The site on this VOC domain-containing protein from Algoriphagus posed a mixed chemical problem. Aromatic rings and prolines lay among acidic, basic and other polar side chains, spread over helices, strands and loops. A binder had to cover nonpolar surface without stripping water from polar groups and leaving them unpartnered.

Target sequence: MIDIERLDHVLITIPPNTREEVKRFYTETLLLKEIPGTHPNGAIWIQIGEIELHIREEDDHQSASARHSAWVVKDLEAAKAFLQKENIEISFSSLIEGRDRCFFRDPWGNRFELIEYGK

Starting nanobody (VHH): QVQLQESGGGLVQAGGSLRLSCVASGRPVSTLFMVWFRQAPGKERKFVAAITGTYLAYAESVKGRFTISRDNAKNTVHLQMNSLKPEDTAVYYCHSFTVESSDPYWGKGTQVTVSS

Computed backbone of the complex, before any changes:
Amino acid sequence: MIDIERLDHVLITIPPNTREEVKRFYTETLLLKEIPGTHPNGAIWIQIGEIELHIREEDDHQSASARHSAWVVKDLEAAKAFLQKENIEISFSSLIEGRDRCFFRDPWGNRFELIEYGK
Amino acid sequence: QVQLQESGGGLVQAGGSLRLSCVASGRPVSTLFMVWFRQAPGKERKFVAAITGTYLAYAESVKGRFTISRDNAKNTVHLQMNSLKPEDTAVYYCHSFTVESSDPYWGKGTQVTVSS
Repeated sequence: MIDIERLDHVLITIPPNTREEVKRFYTETLLLKEIPGTHPNGAIWIQIGEIELHIREEDDHQSASARHSAWVVKDLEAAKAFLQKENIEISFSSLIEGRDRCFFRDPWGNRFELIEYGK
Repeated sequence: QVQLQESGGGLVQAGGSLRLSCVASGRPVSTLFMVWFRQAPGKERKFVAAITGTYLAYAESVKGRFTISRDNAKNTVHLQMNSLKPEDTAVYYCHSFTVESSDPYWGKGTQVTVSS
């Protein structure tokens, strides 16, 4: 039996030689915090709540996929307004009882879901 | 649902220019992630340039020489390729998707050949 305690991090890919533009997007456009230091494989590490988002260049990066992680936010309407202000397209999915949600992608095609639980 | 058609490929001498076009149908290009890839014979497909919303991205090997742009009125994305090198020889593919779509769309490709 694998006795799992928690999810520690997730990894996404980006095209080769885009590292600096990607870092600017996550830190300057999304206003997320970079975890400083030299990380394995030259990855960019971003703090997402209690876990890490690892971002690595990959030669065969796939720009379109349904794959995503879901991030819980305290105020989804504020998050939507923020993304729209930054000219980031969002989409809406069917309502799931007890949670509101939307999706967006970074400029390199990585997909994310934003979720607010409750009412 | 989205169909993509590339044009503008051909044979050109090193130092020359070409302009590729990708005409989309089925959706306005303003709502699409539009990406150019290229594939040299026997090589992996490689990212060239992307446009989505106001964001532009370029592979380092083409930065300063290639320009991606969007013409919403013609539902077309362009790749202006200047100062072409033999290393730019490849089939160039237009690629598209949306926030919702898990079915990425690919054009059939257009051949670019740069002679020395």

Residues are numbered sequentially along each chain, not by an antibody scheme. All structures and effects on binding described here were computed by a prediction model, not measured in a laboratory.

## Variant 1: F33Y+L56A

F33Y+L56A was predicted to boost binding and became the best design so far. In CDR1, Tyr33 kept the phenylalanine's packing against target Arg105 and added a hydrogen bond to its backbone, a plausible benefit of the new hydroxyl. In CDR2, position 56 only grazed target Glu21 before and after. Elsewhere, binder Ala57 packed against Glu21, binder Lys63 formed a salt bridge with it, and binder Glu60 made a backbone hydrogen bond with target Asn17. Neither mutation was tested alone.

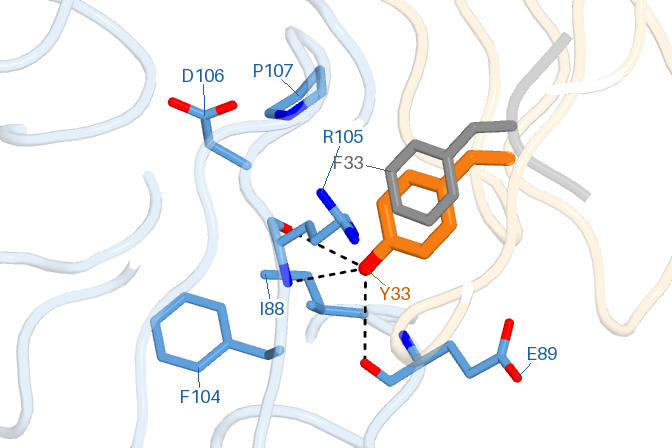
F33Y, with the old side chain gray, the new one orange and target residues, including Glu89, Arg105 and Asp106, blue. Dashes in these pictures mark polar contacts in a single prediction; some don't hold up in repeat predictions, and the text doesn't count them.

## Variant 2: Y55F+F97R

Y55F+F97R brought a large predicted loss and was dropped. Tyr55 in CDR2 had rested against target Phe25, Thr29 and Pro107, and Phe97 in CDR3 against target Ser63, Ala64, Arg105 and Gly109. The variant could not be placed reliably. A new positive charge beside Arg105 may have been repelled, though this pair alone could not assign blame.

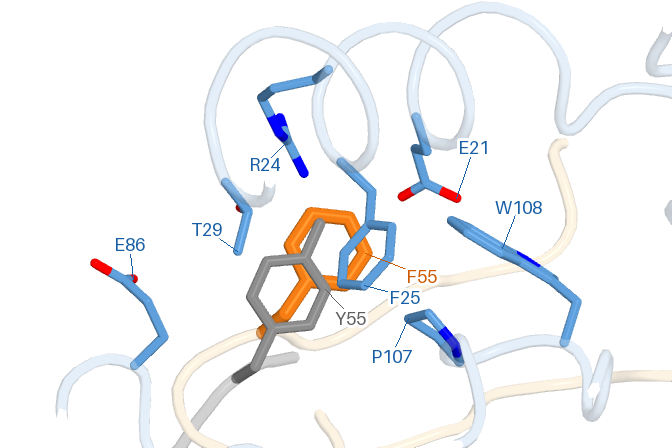
Y55F near target Arg24, Phe25, Thr29 and Pro107.

## Variant 3: Y55G+S102A

Y55G+S102A was predicted to diminish binding sharply, leaving no dependable pose. Glycine removed the ring covering target Phe25 and Pro107 and may have loosened CDR2. Ser102 in CDR3 had only brushed target Ala64 and Ala66, making the missing ring the likelier cause.

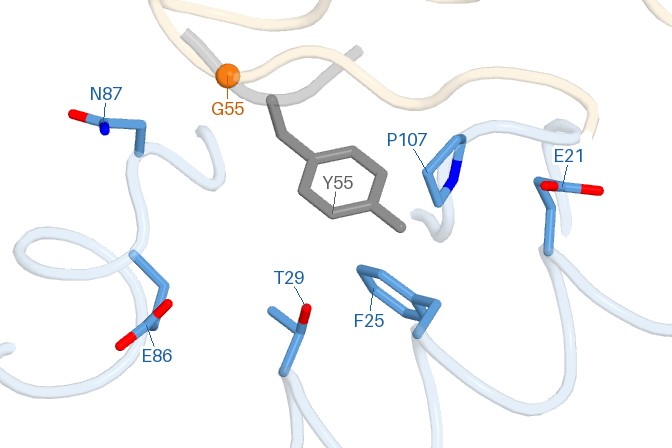
Y55G beside target Phe25, Thr29 and Pro107.

## Variant 4: T54W

With T54W came a predicted loss. Thr54 in CDR2 had packed against and hydrogen-bonded to target Asn87, whereas the variant's placement was uncertain. A bulky indole probably suited this polar spot at a helix end poorly.

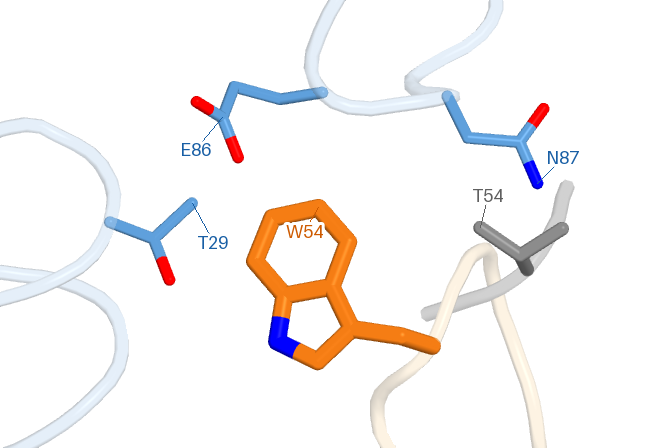
T54W near target Thr29, Glu86 and Asn87.

## Variant 5: T31D+Y55R

T31D+Y55R gave a large predicted loss and no trustworthy complex. Arg55 put a charge where the binder's tyrosine had met nonpolar target Phe25 and Pro107. In CDR1, Asp31 replaced a threonine that skimmed target Glu89, possibly bringing like charges together. Either could have hurt.

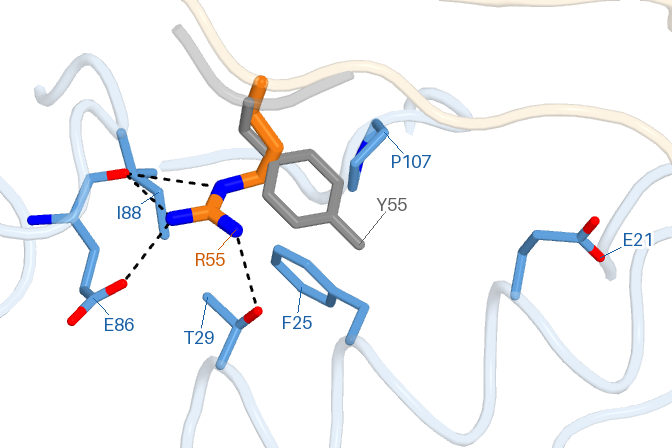
Y55R with target Glu21, Phe25, Thr29 and Pro107.

## Variant 6: Y55F

On its own, Y55F was predicted to boost binding greatly and was carried forward. Without its hydroxyl, the ring kept target Phe25 and Pro107, left Thr29, and reached Arg24 and Trp108. Binder Ala56 gained a backbone hydrogen bond to target Arg24, while binder Tyr33 and Lys63 packed against target Asp106 and Glu21, respectively. Binder Thr54 lost its hydrogen bond to target Asn87.

Burying an unpartnered hydroxyl is costly, so phenylalanine probably settled more easily into this nonpolar patch. The result also pointed to F97R as the damaging mutation in variant 2.

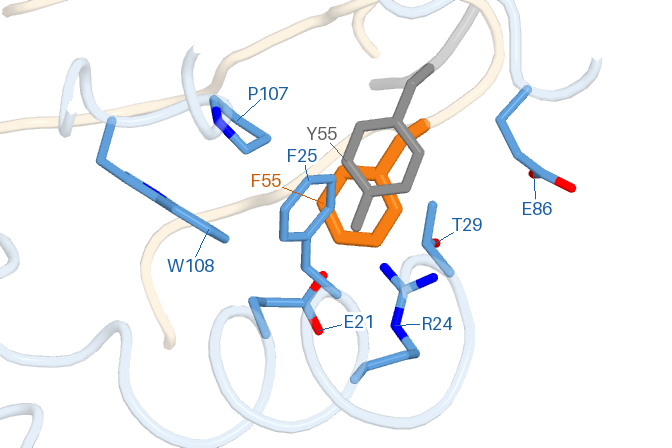
Y55F among target Arg24, Phe25, Pro107 and Trp108.

## Variant 7: E100D

E100D left predicted binding essentially unchanged and was not kept. The shorter CDR3 acid retained the hydrogen bond to target Ser91 but traded packing there for a salt bridge with target Arg111. Binder Val99 gained contact with target Ile90, while binder Tyr33 lost target Asp106. These exchanges apparently balanced.

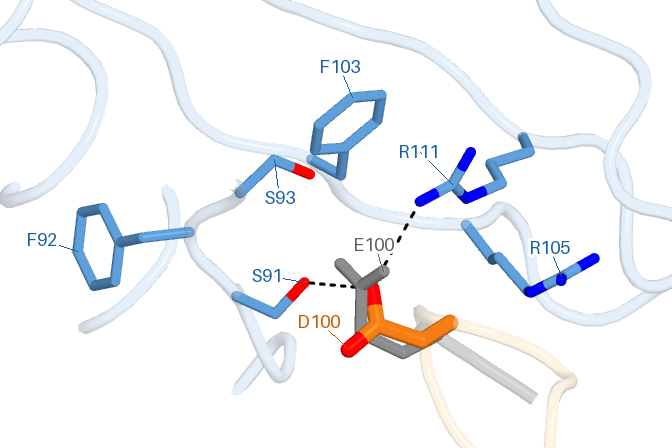
E100D near target Ser91, Phe103 and Arg111.

## Variant 8: F55K+E100D

A large predicted loss followed F55K+E100D, with no reliable pose. Since E100D alone had been neutral, lysine was the probable cause. Its charged, flexible chain seemed a poor substitute for a ring lying against target Arg24, Phe25, Pro107 and Trp108.

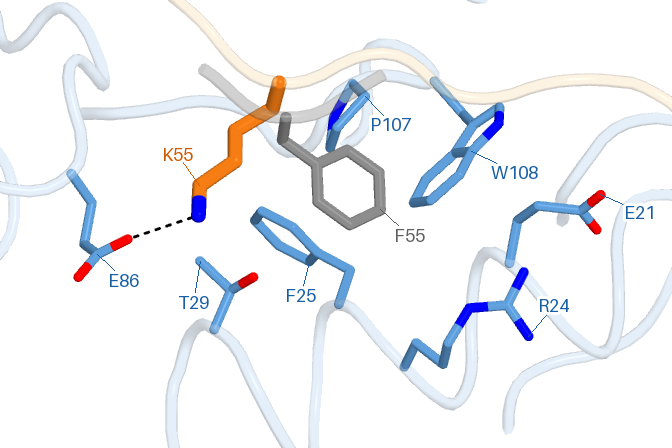
F55K beside target Arg24, Phe25, Pro107 and Trp108.

## Variant 9: A57M+S102Q

A57M+S102Q was predicted to diminish binding severely, and the new contacts could not be established. Ala57 in CDR2 had fitted against target Glu21 and Trp108, and binder Ser102 against target Ser65. Both replacements were longer, so crowding at either was plausible.

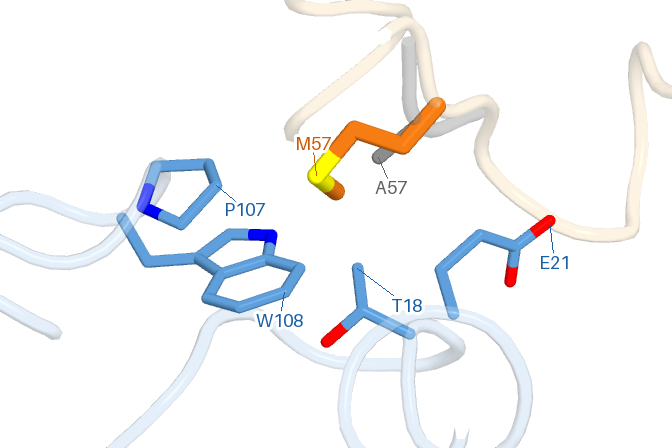
A57M near target Thr18, Glu21, Pro107 and Trp108.

## Variant 10: G53I+Y58F

G53I+Y58F produced a large predicted loss and an uncertain placement. Both CDR2 residues had made only glancing contact, Gly53 with target Glu86 and Asn87, and Tyr58 with target Asn17 and Glu21. The contacts did not explain the result, though the loop may have needed glycine's backbone freedom.

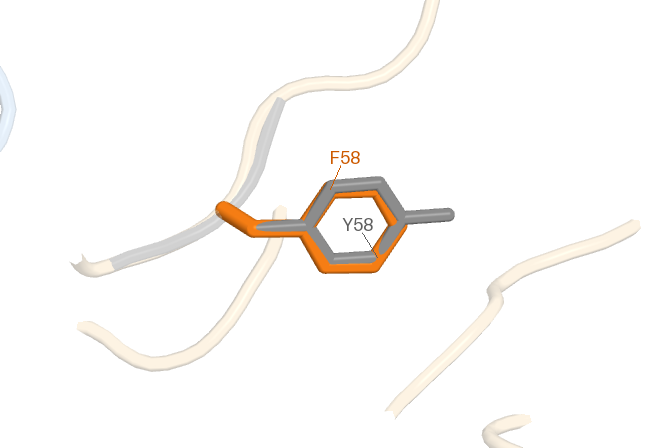
Y58F, with the variant laid onto the earlier design's pose and no target residue close enough to draw.

## Variant 11: G53T+F55I

For G53T+F55I, the predicted loss was large, and no convincing pose emerged. Isoleucine kept binder position 55 nonpolar but lacked the flat face that had met target Phe25 and Trp108. Threonine might equally have strained the loop near target Glu86 and Asn87.

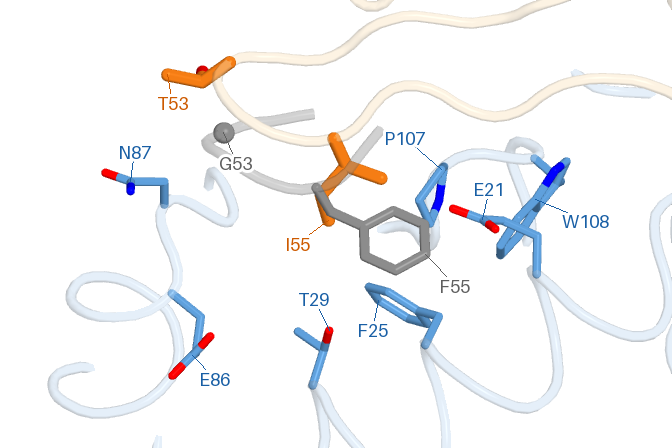
G53T+F55I near target Phe25, Glu86, Asn87 and Trp108.

## Variant 12: Y33H+T54N

Y33H+T54N yielded a predicted gain and became the best design so far. Binder Tyr33 had hydrogen-bonded to the backbones of target Glu89 and Arg105 and packed against Arg105 and Asp106. His33 kept the Arg105 packing and bonded to the Asp106 backbone instead.

Binder Thr54 had scarcely reached target Glu86 and Asn87. Asn54 packed against both and hydrogen-bonded to Asn87 and the backbones of target Lys85 and Glu86. An amide both donates and accepts hydrogen bonds, which probably suited this helix end, although neither mutation was isolated. Binder Val99 also gained a backbone hydrogen bond to target Glu89, while binder Phe97 lost target Ala64.

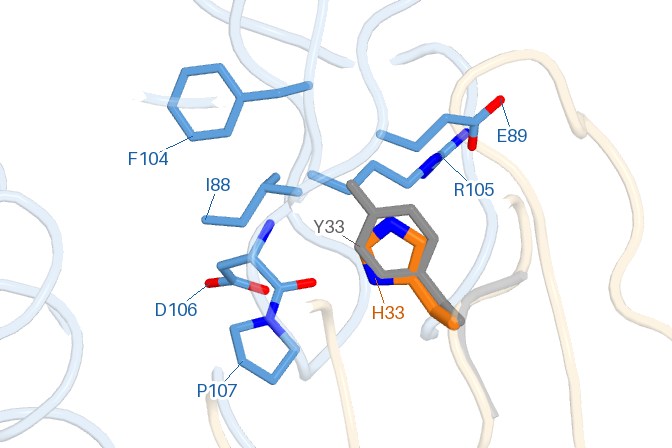
Y33H beside target Glu89, Arg105 and Asp106.

## Variant 13: T52W

T52W was predicted to diminish binding greatly. In CDR2, tryptophan kept threonine's contact with target Pro107, reached Ile88 and hydrogen-bonded to the Arg105 backbone. However, binder Tyr58 lost its backbone hydrogen bond to target Glu21. The bulk may have shifted the loop enough to outweigh the added contacts.

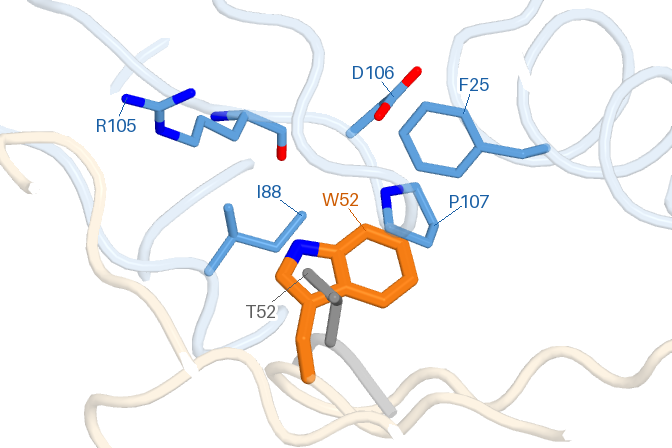
T52W near target Ile88, Arg105 and Pro107.

## Variant 14: G53N

G53N led to a large predicted loss. Where glycine had hardly touched the target, binder Asn53 packed against target Asn87 and bonded to its backbone. Binder Phe55 and Phe97 also picked up target Glu21 and Ala64, respectively. Yet binder Asn54 lost its hydrogen bonds to the backbones of target Lys85 and Glu86, suggesting that glycine had helped to position its neighbor.

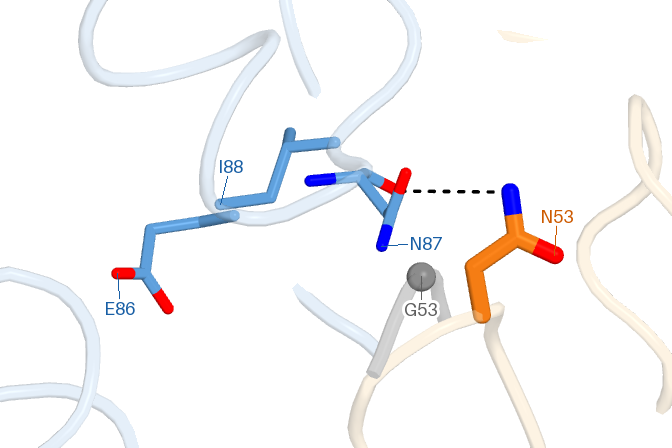
G53N beside target Glu86, Asn87 and Ile88.

## Variant 15: F55G+F97N

F55G+F97N was predicted to diminish binding steeply, with no credible pose. It removed the binder ring lying against target Arg24, Phe25, Pro107 and Trp108, and the one against target Ser63, Arg105 and Gly109. Lost packing was the likely cause, with each ring's share unknown.

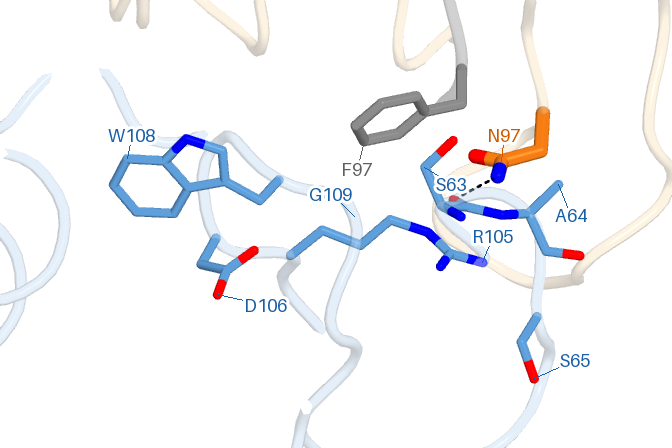
F97N near target Ser63, Arg105 and Gly109.

## Variant 16: A57V+E100Y

A57V+E100Y resulted in a large predicted loss. Binder Val57 kept target Trp108 but exchanged Glu21 for Pro107, while binder Phe55 lost target Arg24, Pro107 and Trp108 and met Thr29. In CDR3, Tyr100 only skimmed target Ser91 and Arg111, where glutamate had packed against Ser91. New contacts from binder His33 and Gly53 did not compensate. Valine may have displaced the Phe55 ring, but its effect was not isolated.

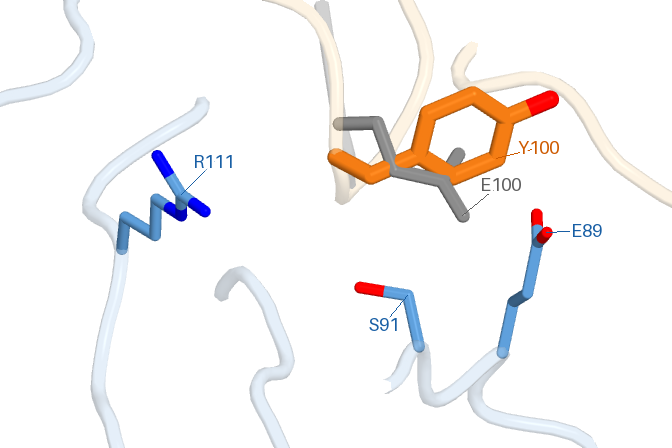
E100Y near target Glu89, Ser91 and Arg111.

## What the predictions favored

The best design overall was variant 12, which differed from the start by F33H+T54N+Y55F+L56A, for a large predicted gain.

Final sequence: QVQLQESGGGLVQAGGSLRLSCVASGRPVSTLHMVWFRQAPGKERKFVAAITGNFAAYAESVKGRFTISRDNAKNTVHLQMNSLKPEDTAVYYCHSFTVESSDPYWGKGTQVTVSS

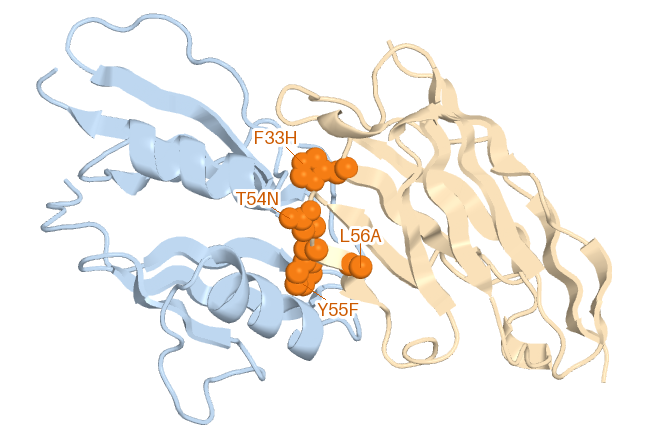
The final complex, with the target pale blue, the binder pale orange and side chains that differ from the start as orange spheres.

The predictions most clearly favored phenylalanine at binder position 55, against target Arg24, Phe25, Pro107 and Trp108. They favored small binder residues around it: Thr52, Gly53 and, less certainly, Ala56 and Ala57. Binder Asn54 and His33, supported only as a pair, supplied polar side chains that reached the target's backbone.

In CDR3, Phe97 covered target Ser63, Arg105 and Gly109, and nonpolar Val99 met target Phe103 and Phe104. The backbones of binder Thr98, Val99 and Ser101 hydrogen-bonded to Arg105, and either acid served at binder position 100.

The predictions argued against positive charge at binder positions 55 and 97, tryptophan at 52 or 54, and replacing Gly53. Every variant lacking a ring at 55 or 97 also fared poorly, though each carried a second mutation. Extra contacts brought no predicted benefit when existing CDR2 backbone hydrogen bonds or the packing of Phe55 were lost along the way.